Designing a minibinder for a barstar family protein from Acinetobacter

Target sequence: MNESNKLPEQILTIDGARINDIAGFYAEINRVFMSQEDWQLGISLDALDDMLYGGYGAAQGNAPVRLRWLNAEHSRSRLDIAATHAHYLEKLSRPDTFSYQHWLGKFHALEVGQGPTYFEQICQVIAGHPRFTLELA

Starting binder: SFTPEQLRRRARVRRLLKSYVDQHPNPPPEIAEAVRRGVGSMTEEELTAAARALRRALGGPGADDR

Predicted starting complex, target first:
């Protein structure tokens, strides 16, 4: 049995009432997870994914983490299909920076009802880390 | 040969590197080279450098952990 299985659960709480758009989600993540770091995560799901491996920030290490997302219904409503659509259009407007075919694929999937909302994508990233238990409250 | 922990780290770094280059047409040279070379051929020092470059590209400060 490895050392992480014996560590006490850490509780970290984000407040969904503070999350009114995608940038607001990362502001809340940075407030809770990165307050002891001298840098901040960029606005990307890959940055979130990288942080959740436990190499830095408040969840550093191998302890199991219960992530409490208070007021998650508010966050869900703000990170909905409309917010996700706008996010993809912004990426598509900057093809020098963001790969056009990649983001066009995501845009089309959303248009035909096959793509997740941004809220769902955050939950999927967190679910990819068994160390984390996401609690929507 | 690699330990299970080393294999997991390499898989993690490879996935994030590939995700980055899939999303960005002009990745930093270090990231592009890491993808071309493949994490399986890297020393641990080289893998750490690739992971640091990735973190910087994802919004890190120009990391002091080089």

None of these binders has been made or tested, so every structure and binding effect is a prediction.

What do R15E+Y20S do to the starting binder, our first reference? Computed binding drops sharply, and no reliable complex emerges. R15, in the binder's first helix, forms a salt bridge with target D49 and a hydrogen bond with Y53, whereas Y20 only grazes the target. Repulsion between the new glutamate and D49 is a plausible cause.

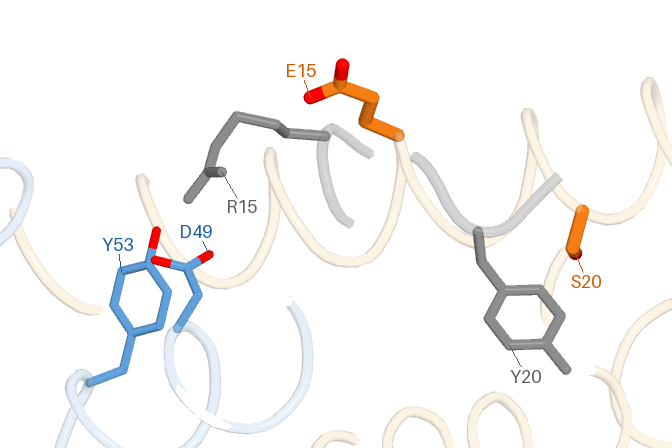
R15E+Y20S and target D49 and Y53, with old side chains gray, new ones orange and target residues blue. Throughout, dashed lines are the polar contacts of just the one model drawn; the description keeps to bonds found in a majority of the models.

What about two loop mutations, P25A+G60F? Computed binding goes up, and this becomes the reference. A25 gains a backbone hydrogen bond with target T97, perhaps because alanine has the amide hydrogen that proline lacks. F60 also bonds backbone to backbone, with target Q40. Either could explain the gain.

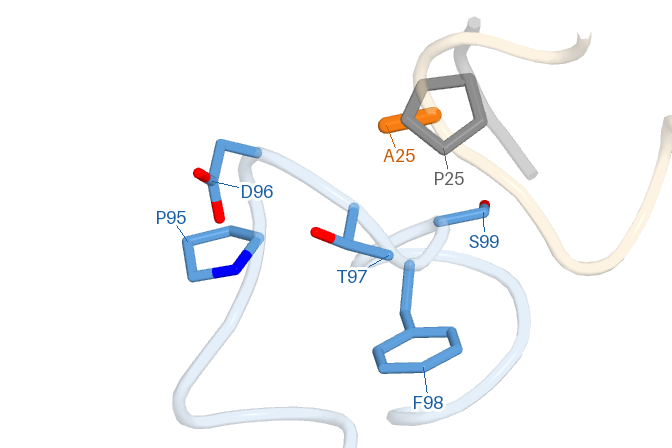
P25A beside the target loop from P95 to S99.

How does the binder respond to R12E+Q23R+R55D+R66F? Computed binding falls steeply, with no dependable placement on the target. The mutations remove side chains that rest on target Y53 (R12), hydrogen-bond to D46 (Q23) and pair with D50 (R55). An aspartate facing D50 may be repelled, though that change is not isolated.

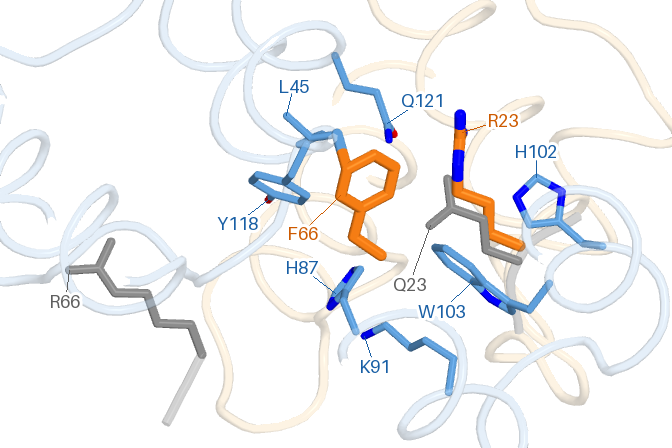
Q23R and R66F, with target residues including H102, W103 and Y118.

Where does A25V+P61R lead? Computed binding rises, giving a new reference. V25 keeps the backbone bond to target T97 and lies against D96. Proline at 61 has no steady contact, but arginine there hydrogen-bonds to target Q40. Next door, F60 settles against target W39 and L41, suggesting a better anchored loop.

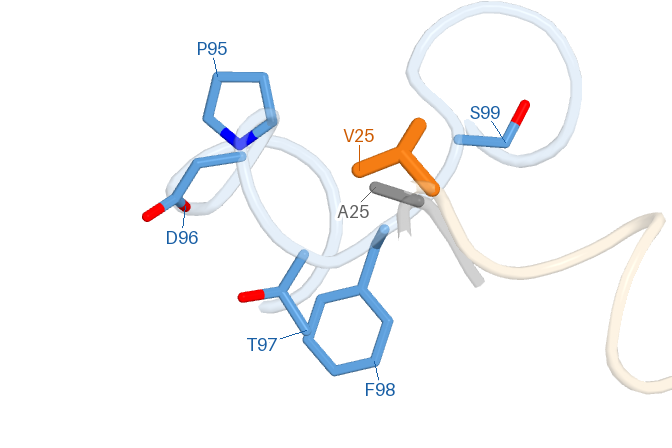
A25V alongside target residues P95 to S99.

And R55K+R61E+A63R+R66Y? The result is a large fall in computed binding. Lysine at 55, in the third helix, still touches target W39 but loses the salt bridge with D50, so positive charge alone may not replace arginine's reach and shape. E61 also gives up the bonds to target Q40. Neither R63 nor Y66 finds a lasting partner.

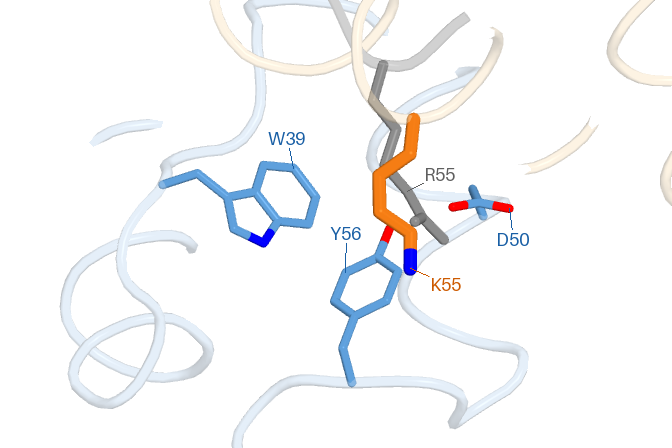
R55K with target W39, D50 and Y56.

Does D22E+G62R make a difference? Computed binding stays about level, and the reference stands. Before and after, position 22 only brushes target S99 and H102, and position 62 skims D38 and W39. Such marginal positions probably leave the side chain little to do.

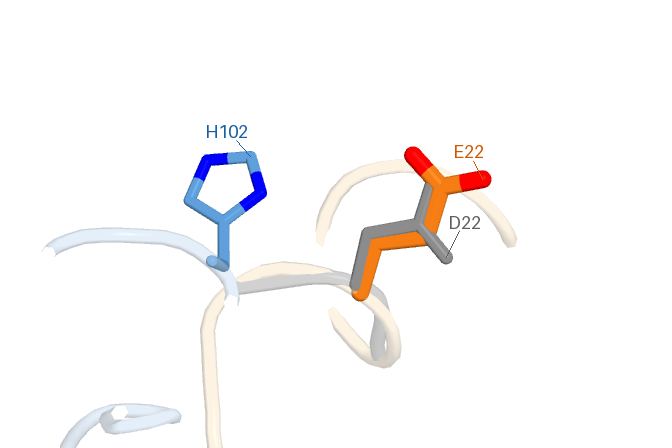
D22E near target H102.

What follows from S19T+A63V? Computed binding goes down. S19, in the first helix, hydrogen-bonds to target D46, while threonine merely rests against it, and binder R15 loses its salt bridge too. The extra methyl may disturb the helix's fit. Position 63 stays peripheral, making it the less likely cause.

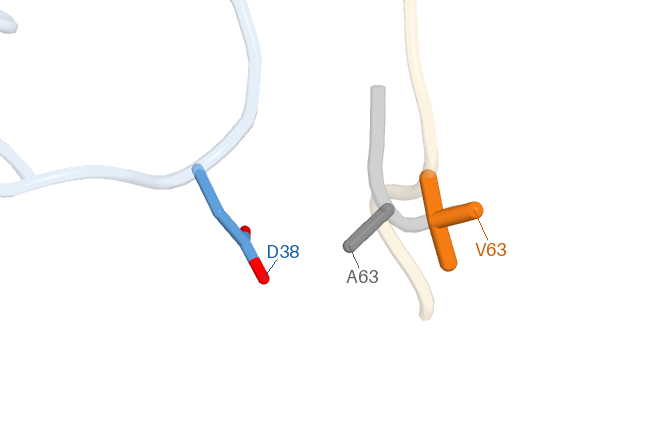
A63V near target D38.

How does Y20F+Q23E+V25A+A32R fare? It lowers computed binding. E23 retains glutamine's contacts with target S99, H102 and W103, but trades the hydrogen bond to D46 for a nearby like charge, a possible cost. A25 keeps its backbone bond to target T97, while F20 hardly meets the target and R32 has no steady contact.

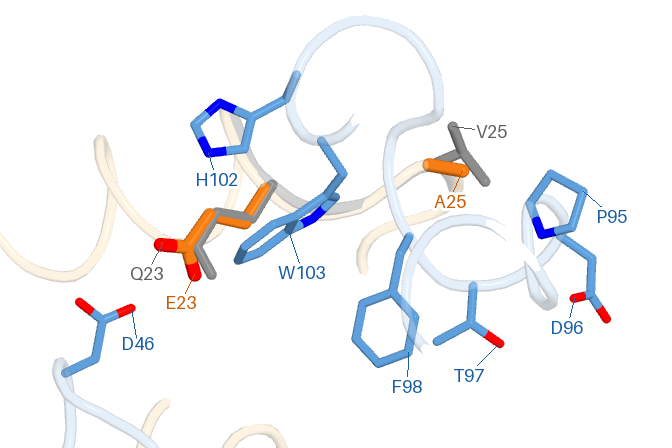
Q23E and V25A with target D46, P95 to F98, H102 and W103.

What happens with R15Y+V25E? There is little change in computed binding, so neither is kept. Y15 gives up the salt bridge to target D49, and E25 preserves the backbone bond to T97. Unless the mutations offset each other, that bridge seems dispensable. The glutamate of the first round may have done harm by adding repulsion.

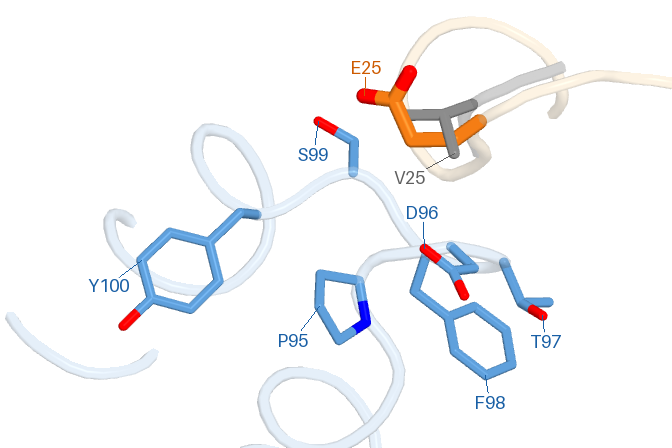
V25E beside target residues P95 to Y100.

Where does L16F+S19Y+H24Q+F60S take the design? Computed binding plunges, and the binder's position becomes uncertain. Large rings replace L16 and S19, both against target D46, and may crowd it. Serine also removes the F60 ring that lies among target W39, L41, A47 and Y56. Without a trustworthy complex, these explanations remain guesses.

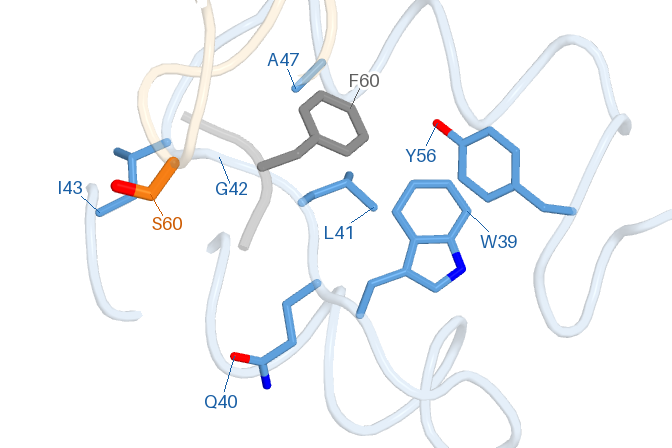
F60S overlaid on the reference, with target W39 to I43, A47 and Y56.

What should we expect from Q23E+V25A+A51L+L58W? Computed binding goes up, and all four enter the reference. In the third helix, leucine at 58 contacts only target D46, whereas tryptophan spreads across S44, D46, A47 and D50. L51 just reaches target D50. Since Q23E and V25A also appear in a losing round, and E23 still sits near a like charge, the broad ring is the likeliest contributor.

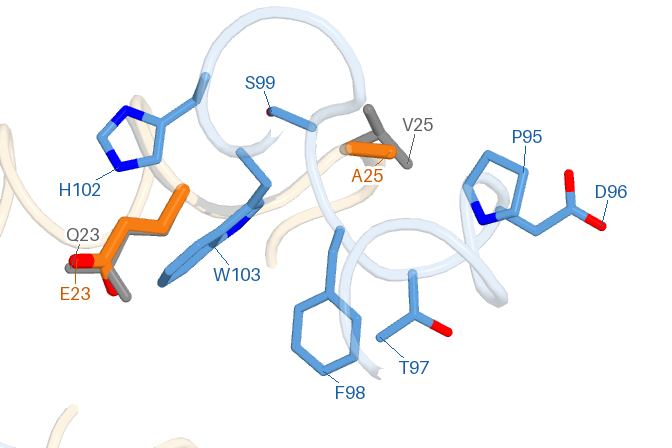
Q23E and V25A with target P95 to S99, H102 and W103.

How about S19Y+H24T+G59F+F60R? Computed binding is far lower. Y19 loses the hydrogen bond to target D46, and T24 lets go of F98 and S99. R60 holds none of phenylalanine's contacts around target W39 and Y56. Several parts of the interface appear to loosen together, so no single mutation takes the blame.

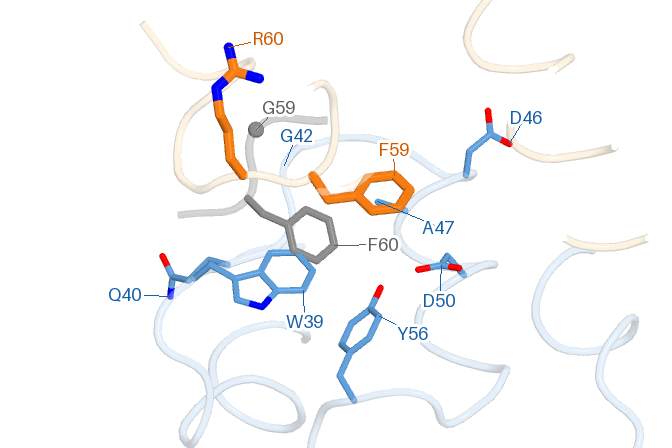
F60R and G59F with target residues including W39, Q40, A47 and Y56.

Which way does W58M+A63F move things? Down goes computed binding. Methionine touches only target D46, as leucine does, and binder F60 slips off target Q40 and Y56. A new contact between F63 and target W39 apparently does not compensate, which strengthens the case for a broad ring at 58.

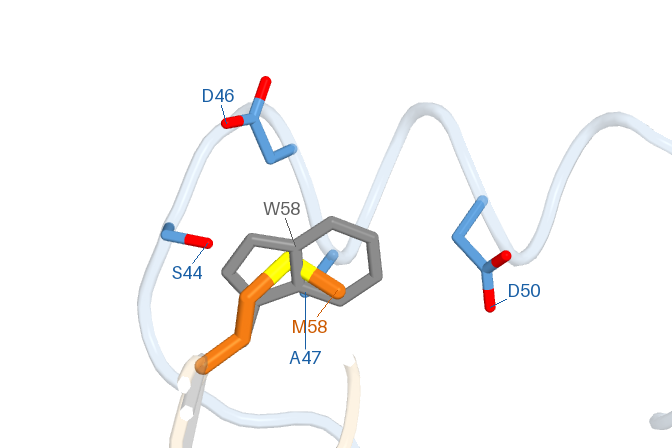
W58M against target S44, D46, A47 and D50.

What comes of D22E+A25V+F60E+R61P? Computed binding is roughly unchanged, and the reference stays. E22 and V25 keep their backbone bonds to the target, but E60 and P61 lose all steady contact and the binder shifts. The contacts do not explain why this costs so little.

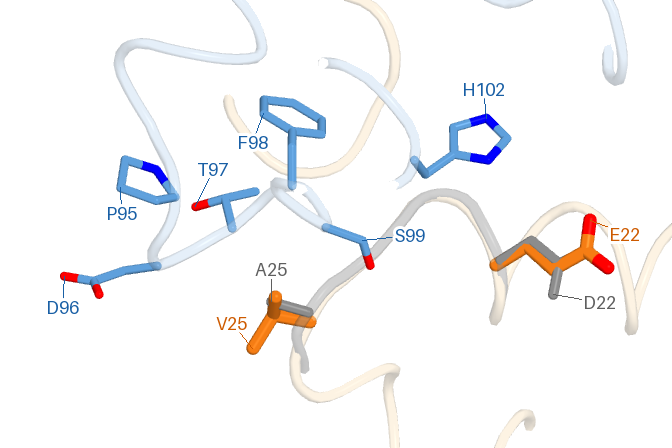
A25V and D22E with target P95 to S99 and H102.

What is the effect of D22N+D64E? Computed binding holds about steady, and neither is adopted. N22 loses a backbone hydrogen bond to target S99, and E64, in the binder's tail, only grazes W39. Position 22 again looks tolerant.

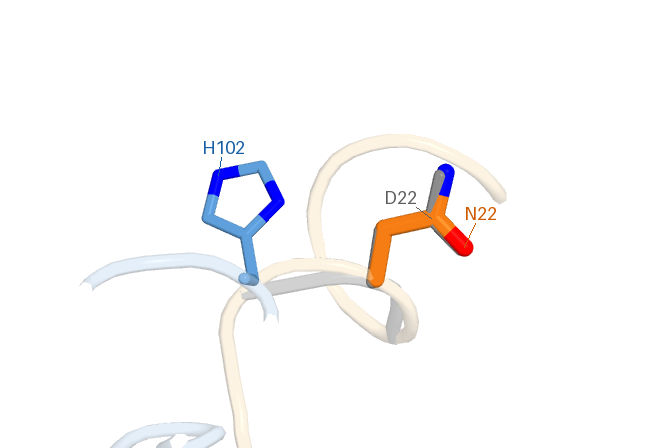
D22N near target H102.

How does R9I+E23N+H24I+L51K turn out? Computed binding goes down a long way. N23 removes the like charge near target D46 and hydrogen-bonds to H102, which looks helpful. I24 still leans on target F98, but it and binder D22 lose their backbone bonds to S99. Neither I9 nor K51 makes steady contact. The lost bonds may matter, though they hardly account for so large a drop.

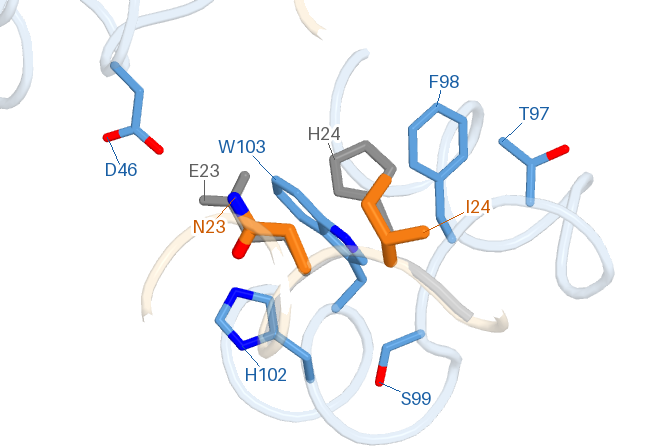
E23N and H24I with target D46, T97 to S99, H102 and W103.

The best design comes from round eleven and carries Q23E+P25A+A51L+L58W+G60F+P61R. Its computed binding is far above that of the start, and its modelled interface is confident.

Final binder: SFTPEQLRRRARVRRLLKSYVDEHANPPPEIAEAVRRGVGSMTEEELTAALRALRRAWGFRGADDR

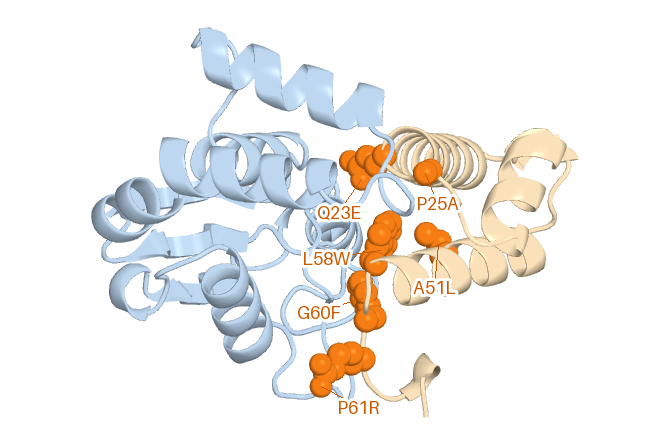
The final complex, with the target pale blue, the binder pale orange and side chains that differ from the start as orange spheres.

What, then, does this target want? The predictions favor tryptophan at binder position 58, covering target S44, D46, A47 and D50, and arginine at 55, bridging to D50. Phenylalanine at 60 suits the patch around target W39 and Y56, with R61 bonding to Q40, although a shifted binder does about as well without both.

In the first helix, they favor a small hydrogen-bonding serine at 19, facing target D46. Binder positions 23 to 26 hold the target from D96 to W103 largely through backbone bonds, with glutamine or glutamate at 23, histidine at 24, and alanine or valine at 25.

They disfavor acidic residues at 15 and 55, opposite target D49 and D50, larger side chains at 19, and replacing H24. Because every round changes several residues, each of these preferences is an inference.